Editing a minibinder against the dioxygenase DAO

The target is the 2-oxoglutarate-dependent dioxygenase DAO of flowering plants, possibly just one domain of it. All structures and binding effects described here are computed predictions, not measurements.

Target sequence: MNKYNYGPESVGMSGVIVHTDPGFLTILQDDENVSGLEVVDEITGDLVPVDPIPGTLVVNVGDVAKAWSNGRFRNVKHRVQCYEPTVRTSIALFVLAPKDEKVEAPPQLVDSDHPRRYIPFDFEEYWKLRTSTRSITGEALQSFLAKSS

Starting binder, 64 residues: MKLIYHKIYFDDDGFLDIEIKIRDDDGNEINLILRFDFNDDDDDDDDVSMFEVRPGKVIKDYRR

In silico complex, binder last:
């Protein structure tokens, strides 16, 4: 579990460039109603602001969830921009993957219309590949495709 | 914020349920249940990516 903080020097220098999260789910709570969170619309390529709604949490899907769901979940590309010289704190909780089990789609999500897309893989192996190739938008998942088709 | 527990399973009706129990920094417990129907011909739960949620309700989702 990681905690994200954006210090008072965040204006124009910090935040997070466009990426996907490597795990299963990320649960985000901002401590202010100021959010620089934006998602990439995969159709248009536009960045769409996620306007904060008081009393809510943001939940987004990561790379492991895309593979586990046999492609039903989409590992959303997003970024965080810090445009104002204010102290900003965001708290993130990461649900990754069981260390003792491979990431593998359950049989309920595999059928003739959704053939198995990914070979079962270890999250640690995926994480190392993603890190070593600097594939921060989930491209390393391609190395675990079951077959081209 | 601290993860107390999570569970991912298909229920008796075939829905995918993701249960998440969190303790926030104030000590309050937050229980989220995310439910997805992948058996629906409408494909509404395909391309699931990001939501703004509170316990028991998805407020807004960001599909595609």
């Amino acid at each position: 579990m990681n905690k994200y903080n954006y210090g008072p020097e965040s204006v124009g220098m910090s935040g997070v460039i466009v990426h996907t999260d490597p795990g299963f789910l990320t649960i985000l709570q901002d401590d202010e109603n100021v959010s620089g969170l934006e998602v990439v619309d995969e159709i248009t390529g536009d960045l769409v602001p996620v306007d904060p709604i008081p009393g809510t949490l943001v939940v987004n899907v990561g790379d492991v969830a895309k593979a586990w769901s046999n492609g039903r979940f989409r590992n959303v590309k997003h970024r965080v921009q810090c445009y104002e010289p204010t102290v900003r704190t965001s708290i993130a909780l990461f649900v990754l993957a069981p260390k003792d089990e491979k990431v593998e789609a359950p049989p309920q999500l595999v059928d003739s219309d959704h053939p198995r897309r990914y070979i079962p893989f270890d999250f640690e192996e995926y994480w190392k590949l993603r890190t070593s190739t600097r594939s921060i938008t989930g491209e390393a998942l391609q190395s675990f495709l079951a077959k081209s088709s | 914020m601290k993860l107390i527990y999570h569970k991912i399973y298909f229920d008796d009706d075939g829905f995918l349920d993701i249960e998440i129990k969190i303790r926030d920094d104030d000590g309050n417990e937050i229980n989220l249940i995310l439910r997805f129907d992948f058996n629906d011909d409408d494909d509404d739960d395909d391309d699931v990516s990001m939501f703004e949620v509170r316990p028991g309700k998805v407020i807004k989702d960001y599909r595609r």

The binder's fourth strand pairs with a target strand: its S49, F51 and V53 make backbone hydrogen bonds to target V61, V59 and L57. Binder I8, L16, F36 and F38 cover an aromatic patch formed by target F24, W68 and F73, while binder F10 rests on the target loop carrying P106, Q108 and L109. Each design is compared with the parent sequence, the best one so far.

Design 1. F36A+M50Q+R64N is predicted to weaken binding greatly. In the parent sequence, F36 lies against target F73, M50 against a group including target L37, V39 and V58, and R64 against target I43. The edited binder cannot be placed reliably, so its contacts cannot tell us which edit is responsible.

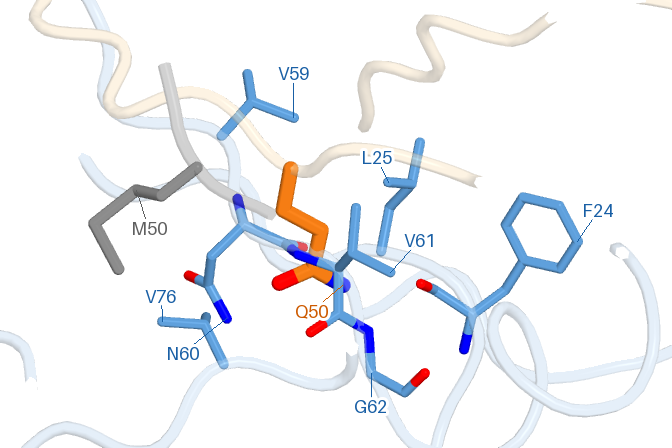
M50Q, overlaid on the parent's pose near target V59, N60 and V76, with the old side chain gray, the new one orange and target residues blue. Each close-up shows one of several predicted models, with close polar atoms joined by dashes; the text goes by what most predictions agree on, which may be fewer bonds.

Design 2. With F36L alone, predicted affinity is lower. This third-strand position loses the ring that meets target F73, and the binder's placement becomes uncertain. Leucine is still hydrophobic, so the ring's size or flat face probably matters.

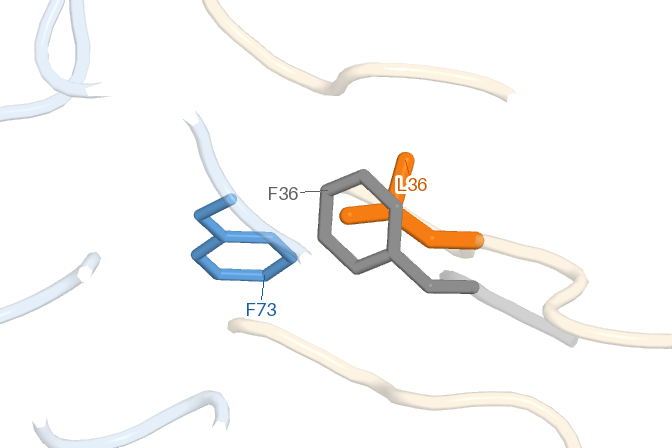
F36L beside target F73.

Design 3. V58I+R64N leaves predicted affinity about the same. Binder position 58, on the fifth strand, has no lasting contact with either side chain. At the binder's end, N64 keeps the contact with target I43 and adds a hydrogen bond to the backbone of target E42, without evident gain. Neither edit is kept.

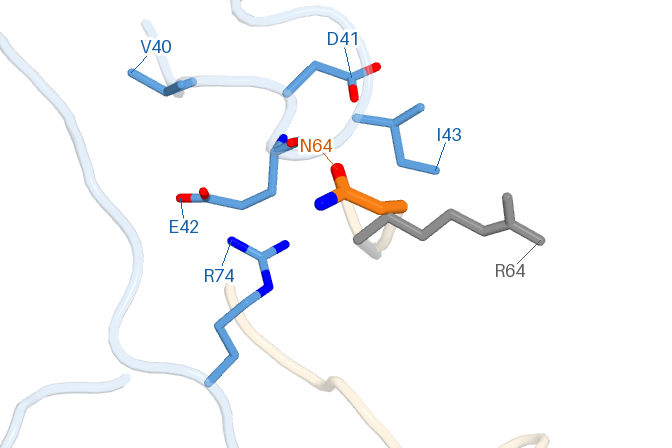
R64N near target E42, I43 and R74.

Design 4. F10K is predicted to diminish binding sharply. The first-strand phenylalanine covers target P106, Q108 and L109, whereas with lysine no dependable arrangement emerges. A charged tip is probably a poor match for this largely nonpolar surface.

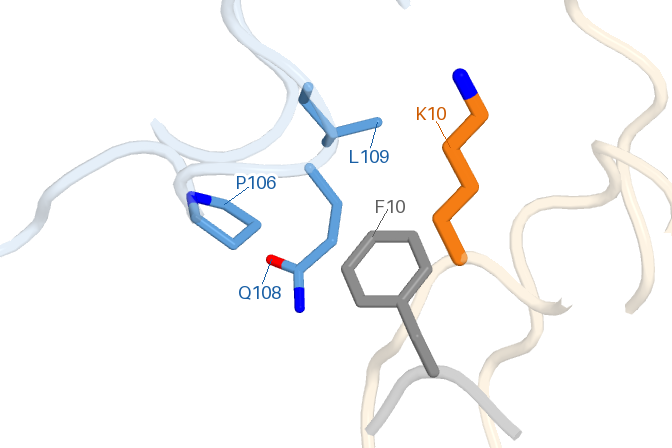
F10K with target P106, Q108 and L109.

Design 5. The modelled interface improves with N31D+E52R+D61K. On the fourth strand, E52 simply rests against target V50 and I53. R52 forms a salt bridge with target D30 and hydrogen bonds to target T56 and the backbone of target D51. Arginine's reach and positive charge offer the likeliest explanation, since binder positions 31 and 61 make no steady contact, though the edits are not separated here. All three enter the parent sequence.

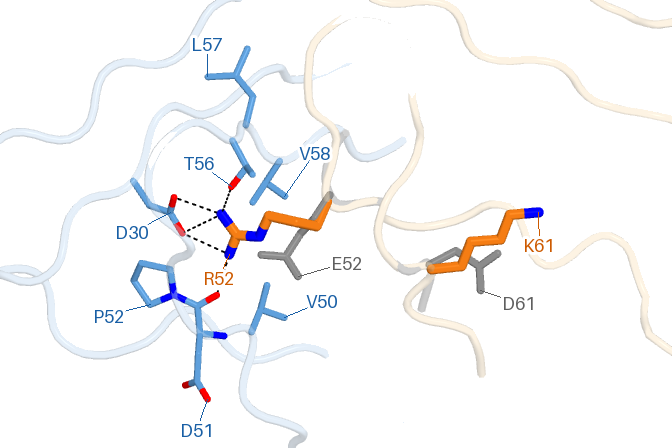
E52R and D61K, shown with target D30, D51 and T56.

Design 6. H6K+L32K is predicted to weaken binding. Binder position 6, on the first strand, still touches target V95, and position 32, on the third, still touches target L57. Both edits put a charge against a hydrophobic partner, which may cost the lysines favorable interactions with water.

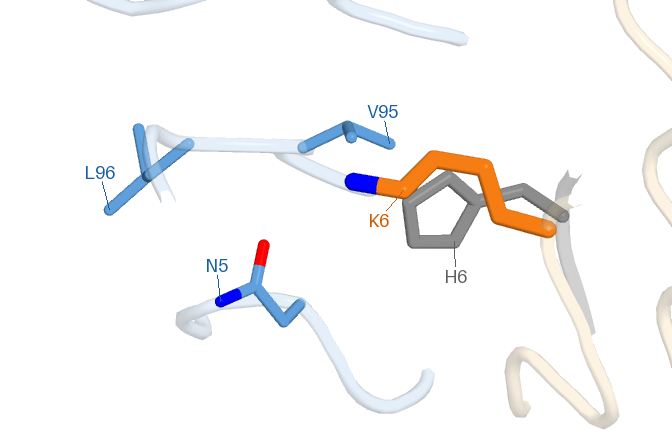
H6K near target N5, V95 and L96.

Design 7. Predicted affinity hardly moves with K2R+L3F+L16T. On the first strand, position 2 remains marginal, but F3 spreads across target Y6, I27, L93, F94 and V95, where leucine only grazes the surface. On the second, T16 gives up leucine's packing against target W68 and F73. A gain and a loss may cancel, and the parent sequence stands.

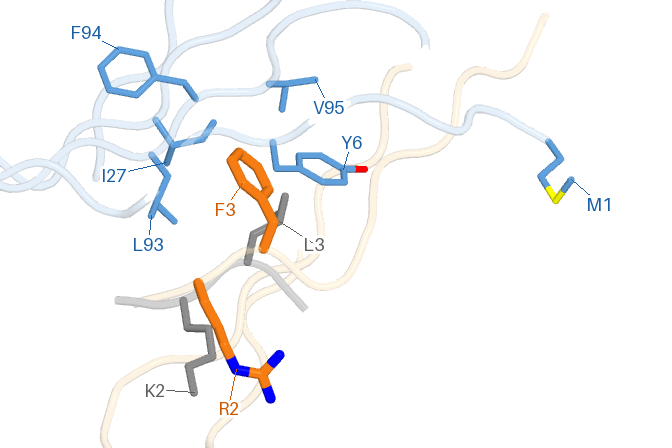
L3F and K2R with target Y6, I27, L93, F94 and V95.

Design 8. The modelled interface deteriorates with F10W+R52E. W10 hydrogen-bonds to target Q108 but loses phenylalanine's contacts with target W68 and P106. Restoring E52 removes the salt bridge to target D30 and the neighboring hydrogen bonds. This fits a useful role for arginine, although the tryptophan may share the blame.

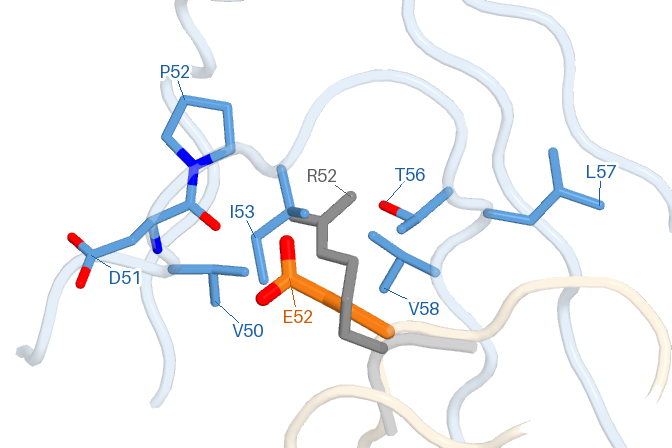
R52E among target V50, D51, I53 and T56.

Design 9. D25F has little effect on predicted binding and is not retained. In this binder loop, aspartate only brushes target I91, while phenylalanine settles against it. An added hydrophobic contact does not always pay.

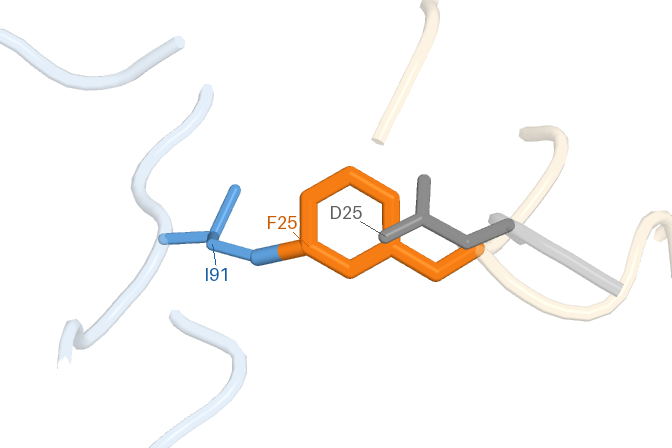
D25F next to target I91.

Design 10. With L16I+L32F+F36Y, predicted affinity holds level. On the second and third strands, I16 keeps target W68 and F73 and adds L109, position 32 moves from target L57 to V59, and Y36 stays on target F73. These edits preserve hydrophobic or aromatic character, which may explain why they are tolerated. None is carried forward.

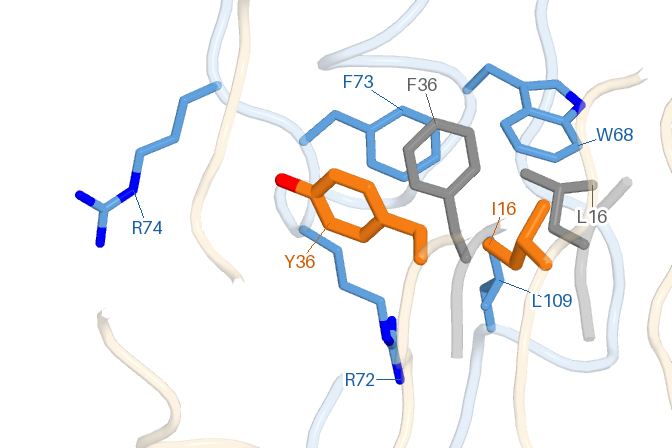
L16I and F36Y around target W68, F73 and L109.

Design 11. F10M+D46W+R64A is predicted to leave binding essentially unchanged. M10 reaches the same target residues as phenylalanine, suggesting that a flexible nonpolar chain can stand in for the ring. Loop residue W46 leans on target R72, which aspartate scarcely reaches. A64 removes a positive charge near target R74 and makes a backbone hydrogen bond with target E42. The parent sequence stays.

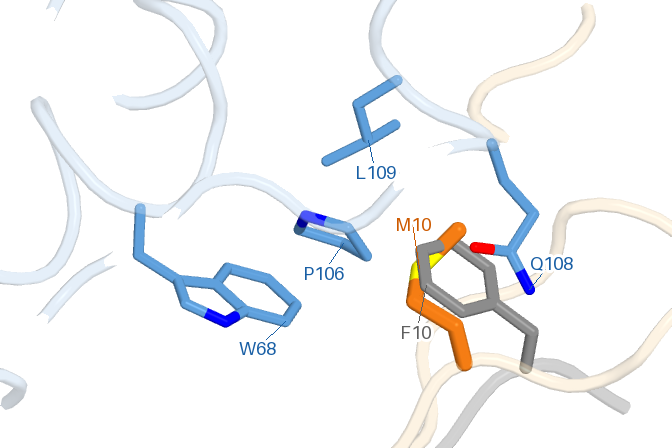
F10M with target W68, P106, Q108 and L109.

Design 12. S49K makes no appreciable difference to predicted affinity and is set aside. The fourth-strand serine hydrogen-bonds to the backbones of target V61 and R74; lysine loses these bonds and lies along target R74 and V76. New backbone bonds from binder V48 to target R72 and R74 may compensate.

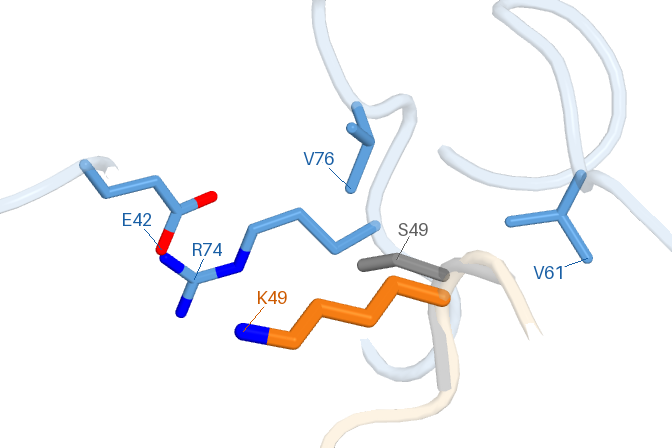
S49K near target V61, R74 and V76.

Design 13. M50Q+R64N is predicted to strengthen binding. On the fourth strand, Q50 trades methionine's broad packing for a hydrogen bond to target N60, while still touching target V58. N64 hydrogen-bonds to target E42 and removes the like charge beside target R74. Either edit may contribute, and both join the parent sequence. They also appear in design 1, which points to F36A as the trouble there, although the parent sequence differs.

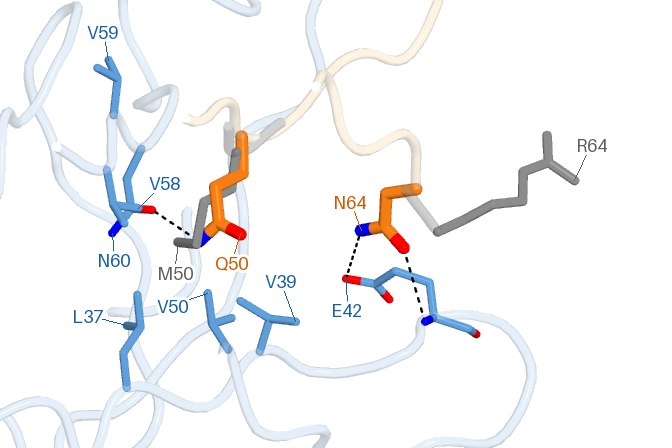
M50Q and R64N with target E42, V58 and N60.

Design 14. Predicted affinity is much lower with F51E+R54M. Both edits lie on the fourth strand, where position 54 only skims target G55 and T56 before and after. E51 keeps the backbone bond to target V59 but loses the ring's packing on target L25 and V59. A carboxylate in this hydrophobic site is the probable cause.

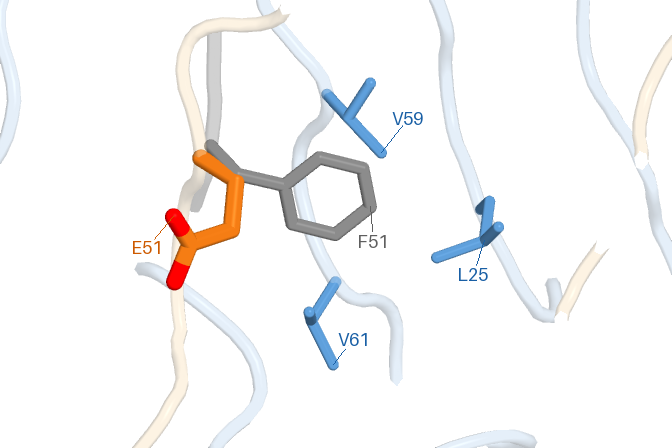
F51E beside target L25, V59 and V61.

Design 15. The modelled interface is about as good with D47G+Q50L as without. Loop residue G47 keeps its backbone bond to target R72 but loses aspartate's contact with target R74. L50 stays on target V58 without the hydrogen bond to target N60, so that bond appears dispensable. The edits are not adopted.

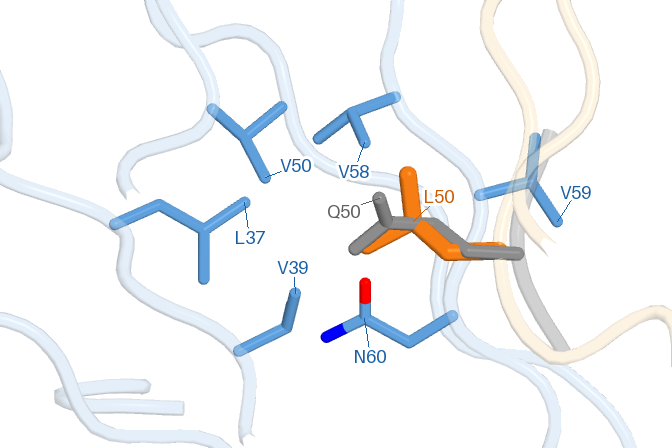
Q50L among target L37, V39, V58 and N60.

Design 16. F10Q is predicted to diminish binding. Glutamine still touches target Q108 but lets go of target P106 and L109. As with lysine, a polar end seems ill suited to covering proline and leucine.

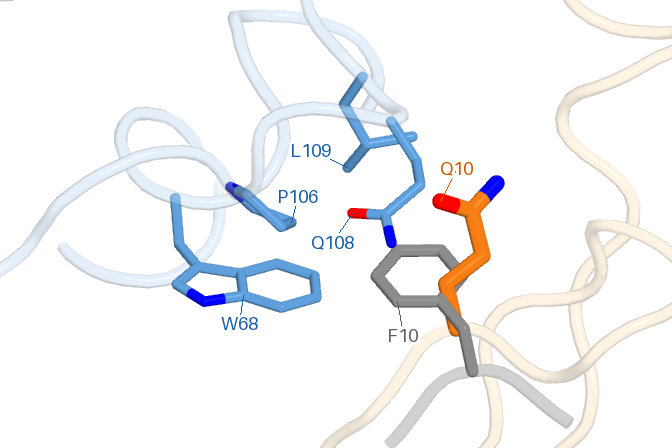
F10Q near target P106, Q108 and L109.

Design 17. The modelled interface deteriorates severely with M1H+I8L+Q50K. In the parent sequence, M1 touches target I91 and L93, first-strand I8 sits against target N2, Y4, F24 and W68, and Q50 bonds to target N60. The new design has no trustworthy placement. Lysine may be unwelcome among the nonpolar residues around binder position 50, but any of the edits could be responsible.

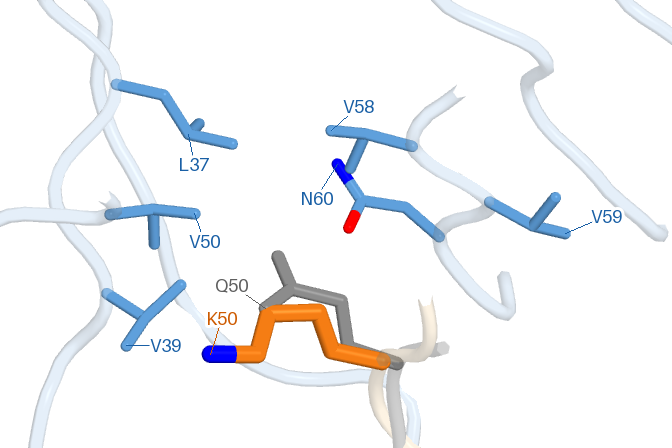
Q50K with target L37, V39, V58 and N60.

Design 18. F51M is predicted to boost binding and is kept. On the fourth strand, M51 preserves both the backbone bond and the packing with target V59 but no longer touches target L25, while binder R52 gains contact with target V58. The contacts do not clearly explain the gain; flexible methionine may fit more easily than a rigid ring.

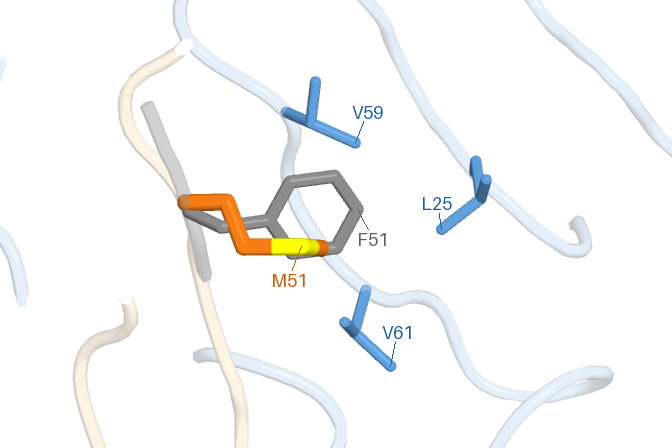
F51M beside target L25, V59 and V61.

Design 18 is the best overall. It carries N31D+M50Q+F51M+E52R+D61K+R64N, and its predicted affinity is far higher than that of the starting design.

Final sequence: MKLIYHKIYFDDDGFLDIEIKIRDDDGNEIDLILRFDFNDDDDDDDDVSQMRVRPGKVIKKYRN

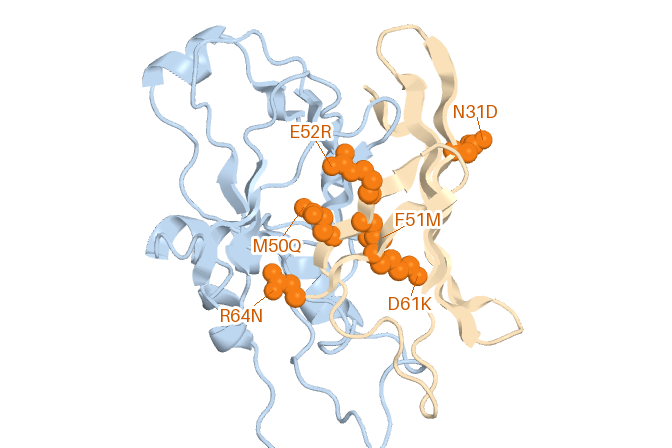
The final complex, with the target pale blue, the binder pale orange and side chains that differ from the start as orange spheres.

The predictions favor a binder whose fourth strand pairs with target L57 to V61. Along that strand, they favor a nonpolar side chain at position 51, with methionine ahead of phenylalanine, and arginine at 52 to reach target D30. Glutamine at binder position 50 is favored together with asparagine at 64, though leucine at 50 also appears acceptable.

Elsewhere on the binder, the predictions favor an aromatic ring at 36 against target F73, and phenylalanine or perhaps methionine at 10 against target P106 and L109. They argue against shrinking position 36, placing lysine or glutamine at 10 and, judging from combined edits, setting charges against the hydrophobic surfaces faced by positions 6, 32 and 51.